# Substitutions at a minibinder interface with a lactoylglutathione lyase family enzyme

The surface covered by the binder consisted of β-strands and adjoining loops, where exposed backbone and nonpolar side chains lay among charged residues. It belonged to a catechol 2,3-dioxygenase-like lactoylglutathione lyase family enzyme from Actinomycetes, and the sequence used may represent a single domain. All structures and binding outcomes described here came from computation, and none was measured.

Target sequence: MPTMRAFSHVTLTVTDLEASIAWYVQALGMRRGPDMSGTGWRRTLMLAESGVVIGLQAHDRTPDNDRFDETRVGLDHISIACKDRAEIEAWLADLDGKGVPHSSVSPEPANVATCKDPDGIVIEFFAPRST

Starting sequence of the 94-residue helical minibinder: GENVREKIREKFSDKPEEAQELIDELFEEFKEEGIDVDKLTEEELQEALESMAGVGLGKILTKIMVILAPDDPEEGSKAMNRLLESIKEILREQ

Folding the sequences together gives this model.
Amino acid sequence: MPTMRAFSHVTLTVTDLEASIAWYVQALGMRRGPDMSGTGWRRTLMLAESGVVIGLQAHDRTPDNDRFDETRVGLDHISIACKDRAEIEAWLADLDGKGVPHSSVSPEPANVATCKDPDGIVIEFFAPRST
Amino acid sequence: GENVREKIREKFSDKPEEAQELIDELFEEFKEEGIDVDKLTEEELQEALESMAGVGLGKILTKIMVILAPDDPEEGSKAMNRLLESIKEILREQ
């Protein structure tokens, strides 16, 4: 039986590729990686120094006014692993300095906060429960 | 895949030694995954980049970006994409 080794990446459909690239660079500190394309679609791989990869994909057929809805069958959120609550707070402070809206950190003992990308896609910052 | 690797090594020979080593590491990563770059089409190169991105290749590309443009992420991305385009150009000529 083979085993699952890791995610290679996750790819998110976005309505405005260049706007989303800029947001993931500015808000999350990612770097623009390889550009790719095929019939009716364009994709850019966003890279983090950690090795995390998020693909951003635009399709010609996606309506310009489409919006993410976590209650629609499909993706609910993406979770970024944090060491502890202090690292989540550091993320939120950084987002504050950039004017990026976000949630508060959950009440202890849970350690979670969120922000949303330009299409409303939920990005979660998550750490193990406080002891 | 020695032909593409040697042509890229020559084309980027004016870059810092650390960048040249990272470019060599990129080719070693393809080799470790059993991919002969010399035999790829452009489409197959694109597929390989996607499949390997999160299992090592993305880190190497990010390091190349940082070394080539340590104070300017946008220029680093452009430099990395020029490297990838150079590989595609060599493949088209084969």

Each design was made from, and compared with, the best sequence so far, called the baseline. Target residues are identified as such, and all others belong to the binder.

## The target strand around P34 and the loop at S8

The first design combined M52->S/M80->L. In helix 3, M52 had only grazed target S8, while M80 in helix 5 had rested against target G33 and P34. The pair was predicted to destabilize the complex severely, and no reliable binding pose emerged. Either methionine may have supported the fold or the interface, but their effects could not be separated.

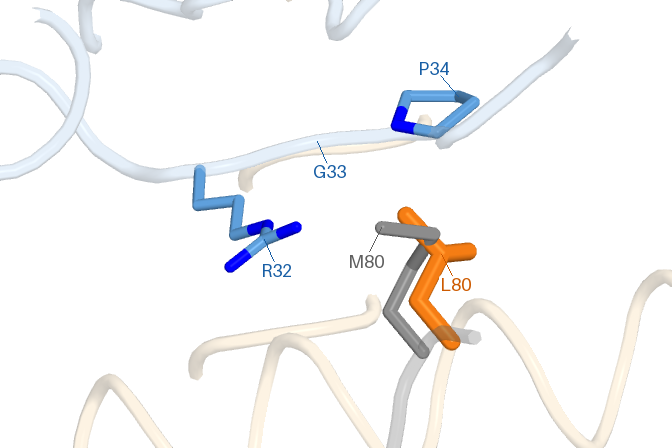
M80->L beside target R32, G33 and P34, with the old side chain in gray, the new one in orange and target residues in blue. Each close-up shows one of several predicted models, with close polar atoms joined by dashes; some don't hold up in repeat predictions, and the text doesn't count them.

S77->T changed a helix 5 serine that lay against target R32 and hydrogen-bonded to its backbone. Computed binding went down. Threonine kept both interactions, but E50 lost its packing against target R43, K59 its hydrogen bond to target S50, and L61 its contact with target P34. The added methyl group may have shifted the binder's seating.

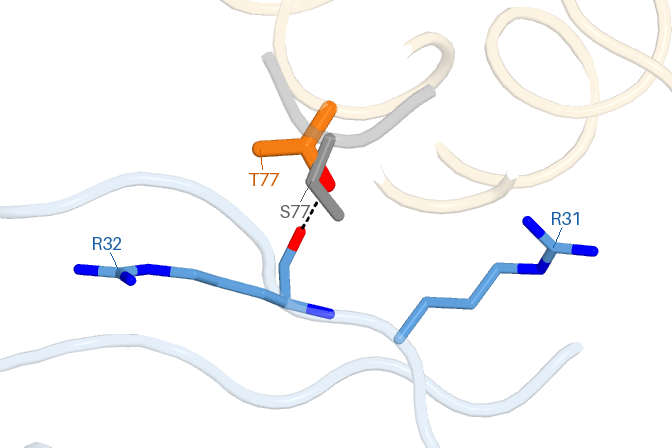
S77->T with target R31 and R32.

E50->W/G58->Y introduced two aromatic rings. In helix 3, E50 had formed a salt bridge with target R43, touched target H9 and M36, and made backbone hydrogen bonds to target S8 and H9. G58 in helix 4 had scarcely reached target L47. The modelled interface deteriorated sharply, leaving no credible pose. Lost charge pairing and crowding were both plausible causes.

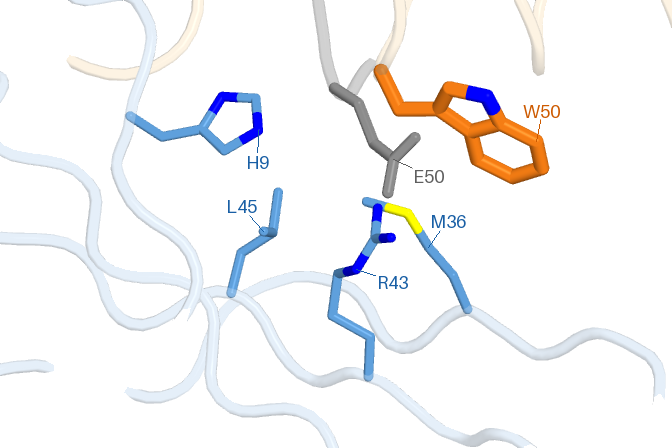
E50->W among target H9, M36, R43 and L45.

S51->A removed the hydroxyl from a helix 3 residue whose backbone had hydrogen-bonded to target S8. The substitution was predicted to stabilize the complex and entered the baseline. Alanine only brushed target S8, and the backbone bonds from E50 and G54 to that loop disappeared. The contacts did not explain the gain, though alanine's preference for helices might.

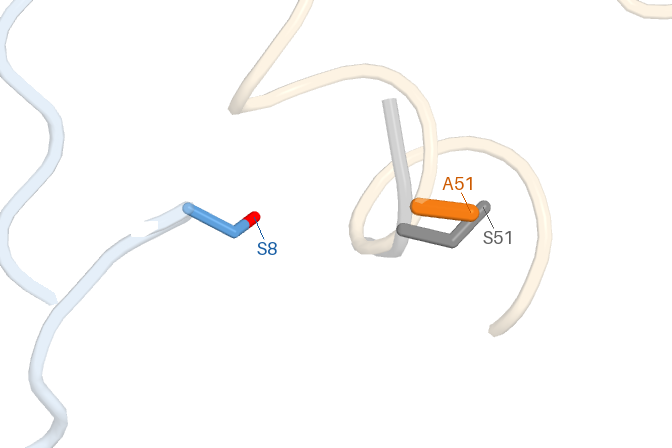
S51->A next to target S8.

G54->H placed a side chain in the loop after helix 3, where glycine had lightly touched target S8. Computed binding fell steeply. Histidine made no firmer contact, while E50 parted from target M36 and A53 from target V53. The turn may have depended on glycine's small size or backbone freedom.

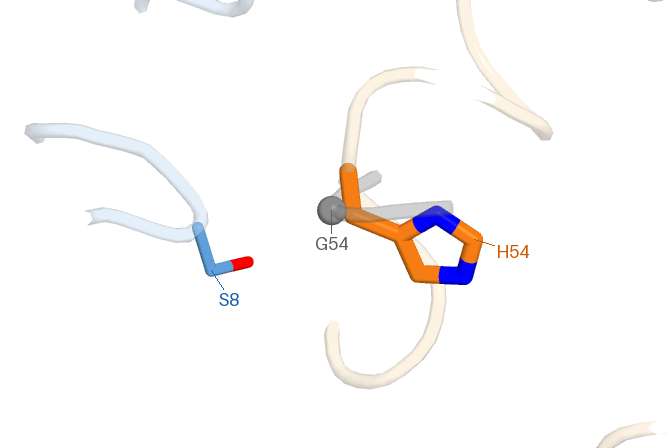
G54->H near target S8.

E50->K/A51->S reversed the charge of the glutamate that met target M36 and R43, and restored serine where alanine had skimmed target S8. Strong destabilization was predicted, and the binder could not be placed with confidence. Repulsion between lysine and target R43 was a likely cause, although the design also undid the earlier favorable substitution.

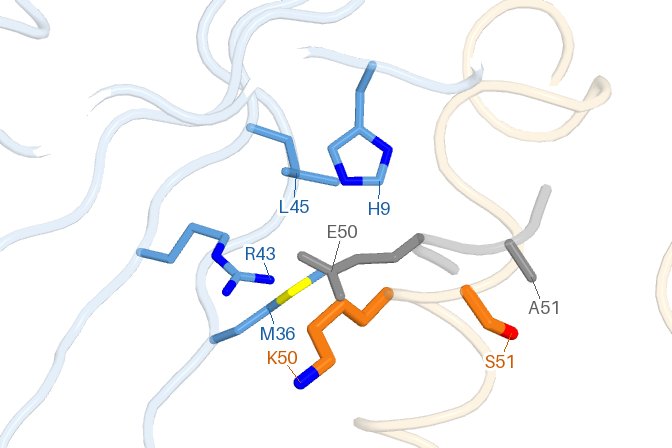
E50->K/A51->S with target H9, M36, R43 and L45.

S77->H put a ring in place of the serine bonded to the backbone of target R32. The modelled interface deteriorated greatly. Histidine touched target R32 and G33 and hydrogen-bonded to target D35 and the G33 backbone, but the original bond vanished, as did those from N81 to the backbone of target G33 and D35. New contacts elsewhere, including a salt bridge from E33 to target R5, did not compensate. As with threonine, the site appeared to have little spare room.

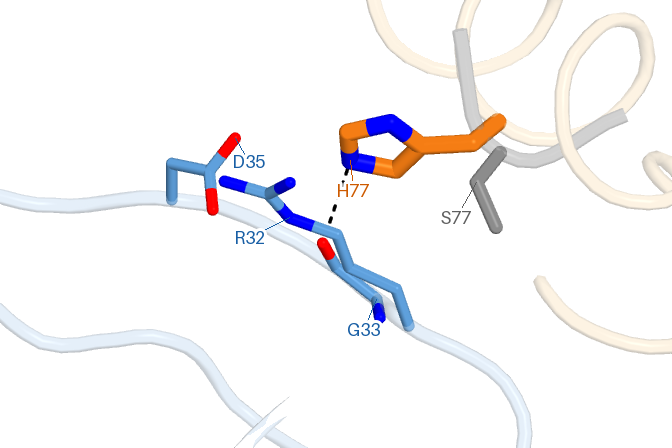
S77->H against target R32, G33 and D35.

## Helices 3 and 4 and the interface margin

K39->E reversed a charge at a loop position with no persistent target contact. Computed binding was essentially unchanged, and the substitution was not kept. Glutamate also stayed clear of the target, which probably explained the tolerance, although E50 lost contact with target M36.

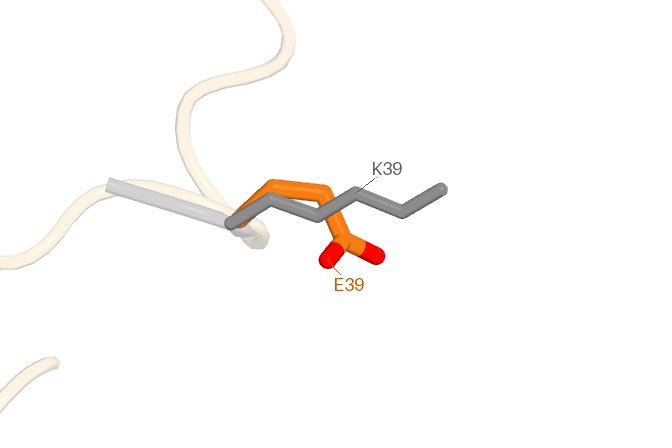
K39->E, with no target residue near enough to be drawn.

E50->Q/K59->Q neutralized both the salt-bridge partner of target R43 and a helix 4 lysine lying across target S50 and G51. The pair was predicted to destabilize the complex markedly. Q50 still touched target M36 but offered target R43 only a hydrogen bond, while Q59 kept the loop contacts and bonded to the backbone of target S50. Either lost charge could have been responsible.

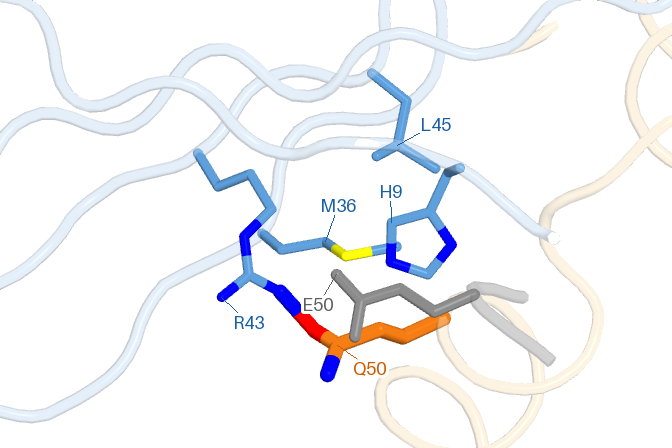
E50->Q surrounded by target H9, M36, R43 and L45.

L61->F enlarged a helix 4 residue seated on target P34 and L47. The modelled interface held steady, and leucine remained in the baseline. Phenylalanine reached the same partners, and N81 gained contact with target D35. This nonpolar patch seemed to accept extra bulk without rewarding it.

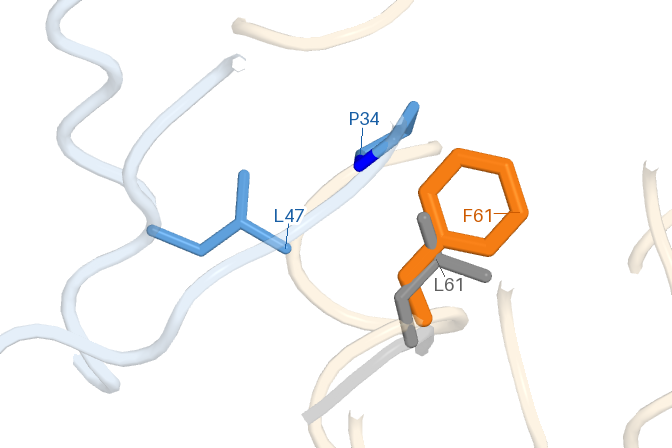
L61->F beside target P34 and L47.

Q46->E/M65->L altered both helices. Q46 had touched target M36 and hydrogen-bonded to the backbone of target S37, and M65 had leaned on target R31. Computed binding dropped heavily. Both new residues kept their packing partners, but the bond to target S37 was lost, and E50 exchanged its contact with target M36 for backbone bonds to target S8 and H9. The binder may have shifted, though neither substitution could be singled out.

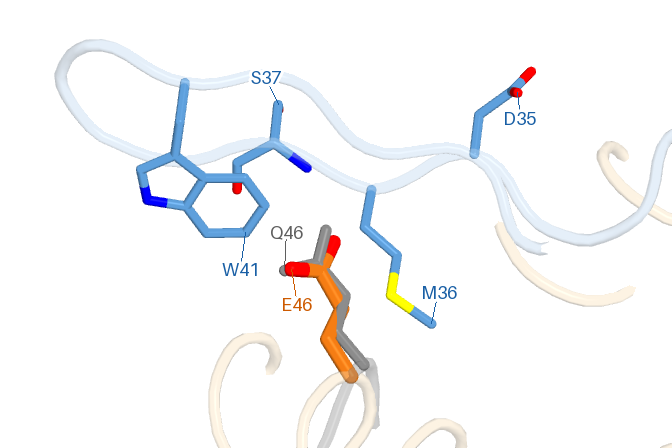
Q46->E with target D35, M36, S37 and W41.

A53->V added branching to a helix 3 residue facing target V53. Predicted stability stayed about the same, so alanine was retained. The new valine also reached target L45, while N81 lost its bond to the backbone of target D35. The gain and loss may have offset each other.

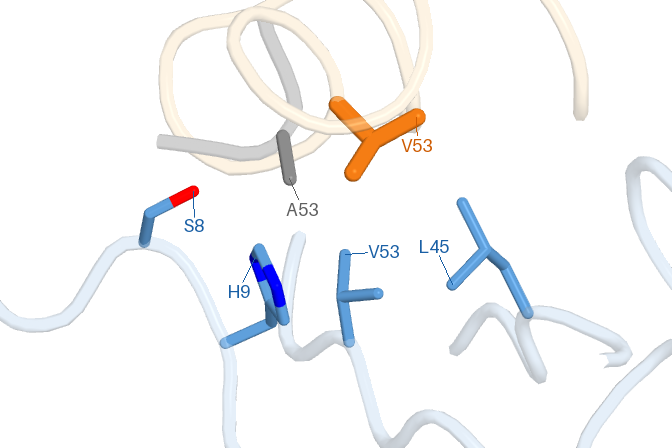
Binder A53->V among target S8, H9, L45 and V53.

K59->Q, now alone, replaced the lysine resting on target S50 and G51. The modelled interface deteriorated severely. Glutamine kept those contacts and again bonded to the backbone of target S50, while E50 lost its packing against target R43. Lysine's charge may have mattered, perhaps through attraction to nearby target E49. This substitution could by itself have accounted for the result of E50->Q/K59->Q.

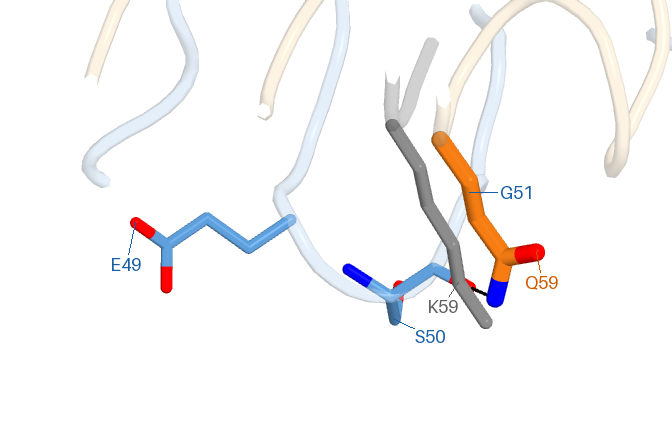
K59->Q alongside target E49, S50 and G51.

A51->K/L84->I changed the alanine at the fringe of target S8 and a helix 5 leucine lying on target P34. Computed binding hardly moved, and neither substitution was carried forward. Lysine made only glancing contact with target S8, and isoleucine had no stable partner. Both positions appeared tolerant, unless opposing effects had cancelled.

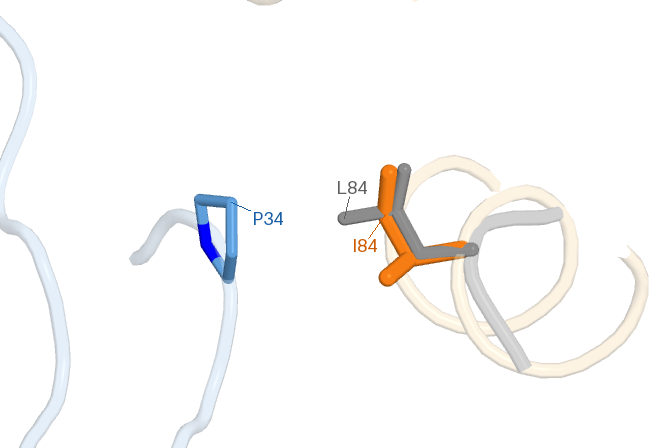
L84->I near target P34.

## The target strands around D35 and L47

L45->F enlarged a helix 3 residue that had made no lasting contact with the target. The modelled interface improved, and F45 joined A51 in the baseline. Phenylalanine had no steady target contact either. However, the A51 backbone bonded to target S8, N81 settled against target D35, and K88 bonded to that aspartate's backbone. The effect was probably indirect, through packing within the binder.

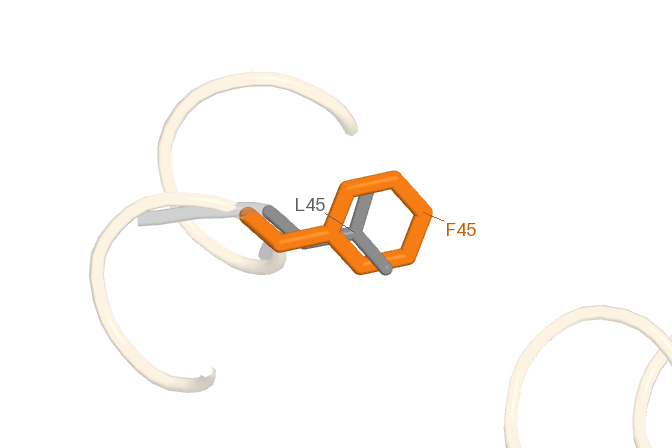
Binder L45->F, with no target residue within drawing range.

S77->N/L84->F enlarged two helix 5 residues, the serine bonded to target R32 and the leucine on target P34. The combination was predicted to destabilize the complex greatly, and it gave no dependable pose. Crowding at position 77 would have matched the threonine and histidine results, but phenylalanine could also have contributed.

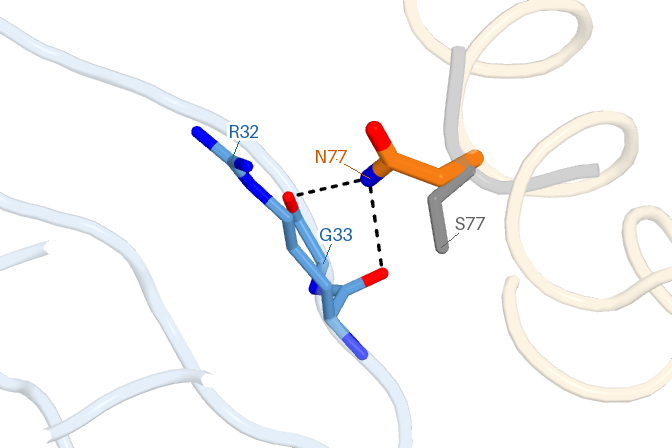
S77->N with target R32 and G33.

K88->E reversed the charge of the helix 5 lysine that hydrogen-bonded to the backbone of target D35. Computed binding went down sharply. Glutamate found no steady partner, Q46 and L49 left target M36, and Q46 lost its bond to target S37. Contacts formed instead at target R5 and S8. Repulsion from target D35 may have tipped the binder away from this strand.

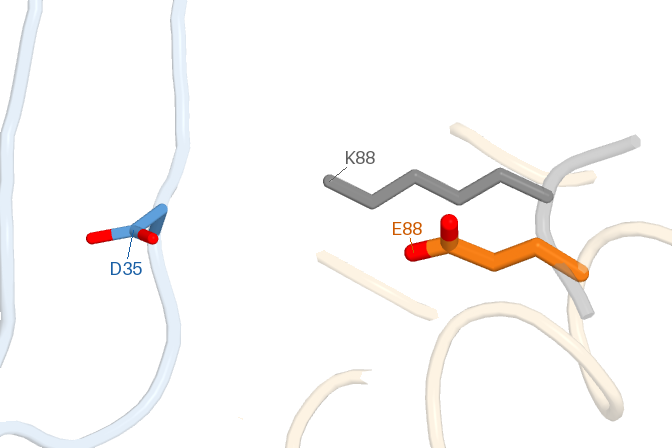
K88->E beside target D35.

Q46->D/T62->I replaced the glutamine that engaged target M36 and S37, along with a helix 4 threonine that only just reached target R31 and L47. Computed binding went up, and both substitutions entered the baseline. Isoleucine packed against target R31, L47, A48 and E49, and L61 regained contact with target L47. Aspartate still touched target M36 but made no bond to target S37, while E50 left target M36 and K88 lost its bond to target D35. Fuller nonpolar packing at position 62 was a plausible explanation, but neither substitution was tested alone.

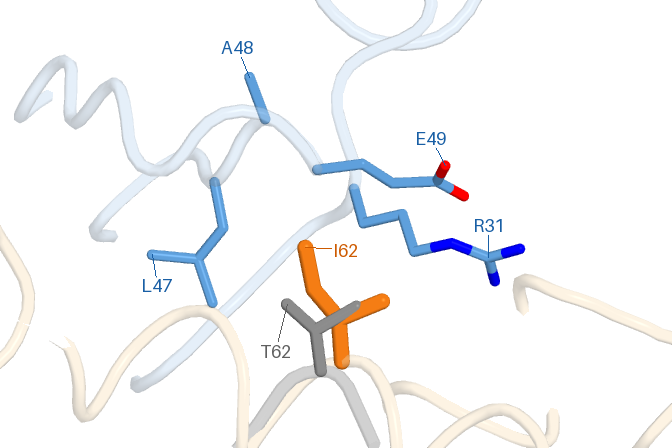
T62->I among target R31, L47, A48 and E49.

R82->E reversed a helix 5 charge that had no regular partner on the target. Predicted stability was little affected, and arginine was kept. Glutamate likewise made no sustained contact, suggesting that this position lay outside the binding face.

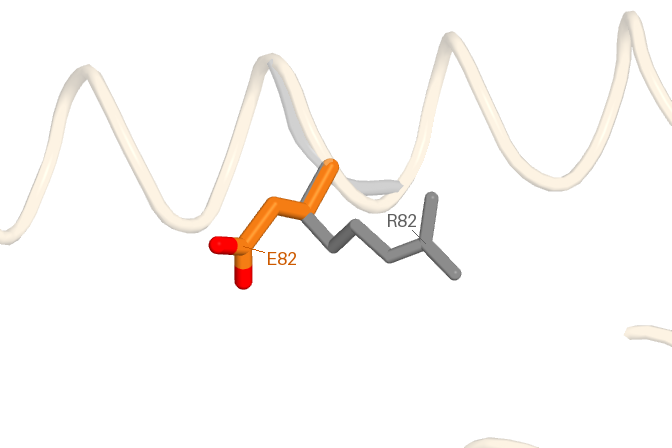
R82->E, with no target residue close enough to appear.

## The interface as a whole

The best design carried L45->F/Q46->D/S51->A/T62->I. Its computed binding was far better than that of the starting sequence, and its interface was predicted with confidence.

Final sequence: GENVREKIREKFSDKPEEAQELIDELFEEFKEEGIDVDKLTEEEFDEALEAMAGVGLGKILIKIMVILAPDDPEEGSKAMNRLLESIKEILREQ

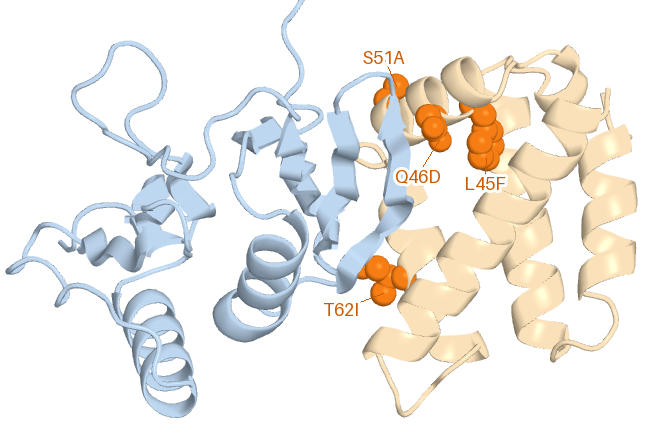
The whole final complex, with the target in pale blue, the binder in pale orange and side chains that differ from the start as orange spheres.

The predictions favored nonpolar side chains across the target strands: L61, M80 and L84 around target P34, I62 and M65 against target R31, L61 and I62 on target L47, L49 on target M36, and A53 on target V53. Extra bulk at positions 53 and 61 brought no clear gain. Alanine at 51 and phenylalanine at 45 appeared to help indirectly, and D46, beside target M36, was tested only together with I62.

Among polar positions, the predictions favored a small serine at 77, with N81 alongside it, to hydrogen-bond to the exposed strand backbone. They also favored lysine at 59 against target S50 and G51. Glutamate at 50 paired with target R43, and every design that replaced it fared far worse, although each carried a second substitution. The changes to avoid were larger residues at 77, histidine in place of G54, glutamine in place of K59, and a negative charge at 88 near target D35. New hydrogen bonds did not by themselves ensure better predicted binding when a charge or neighbouring contacts were lost in exchange.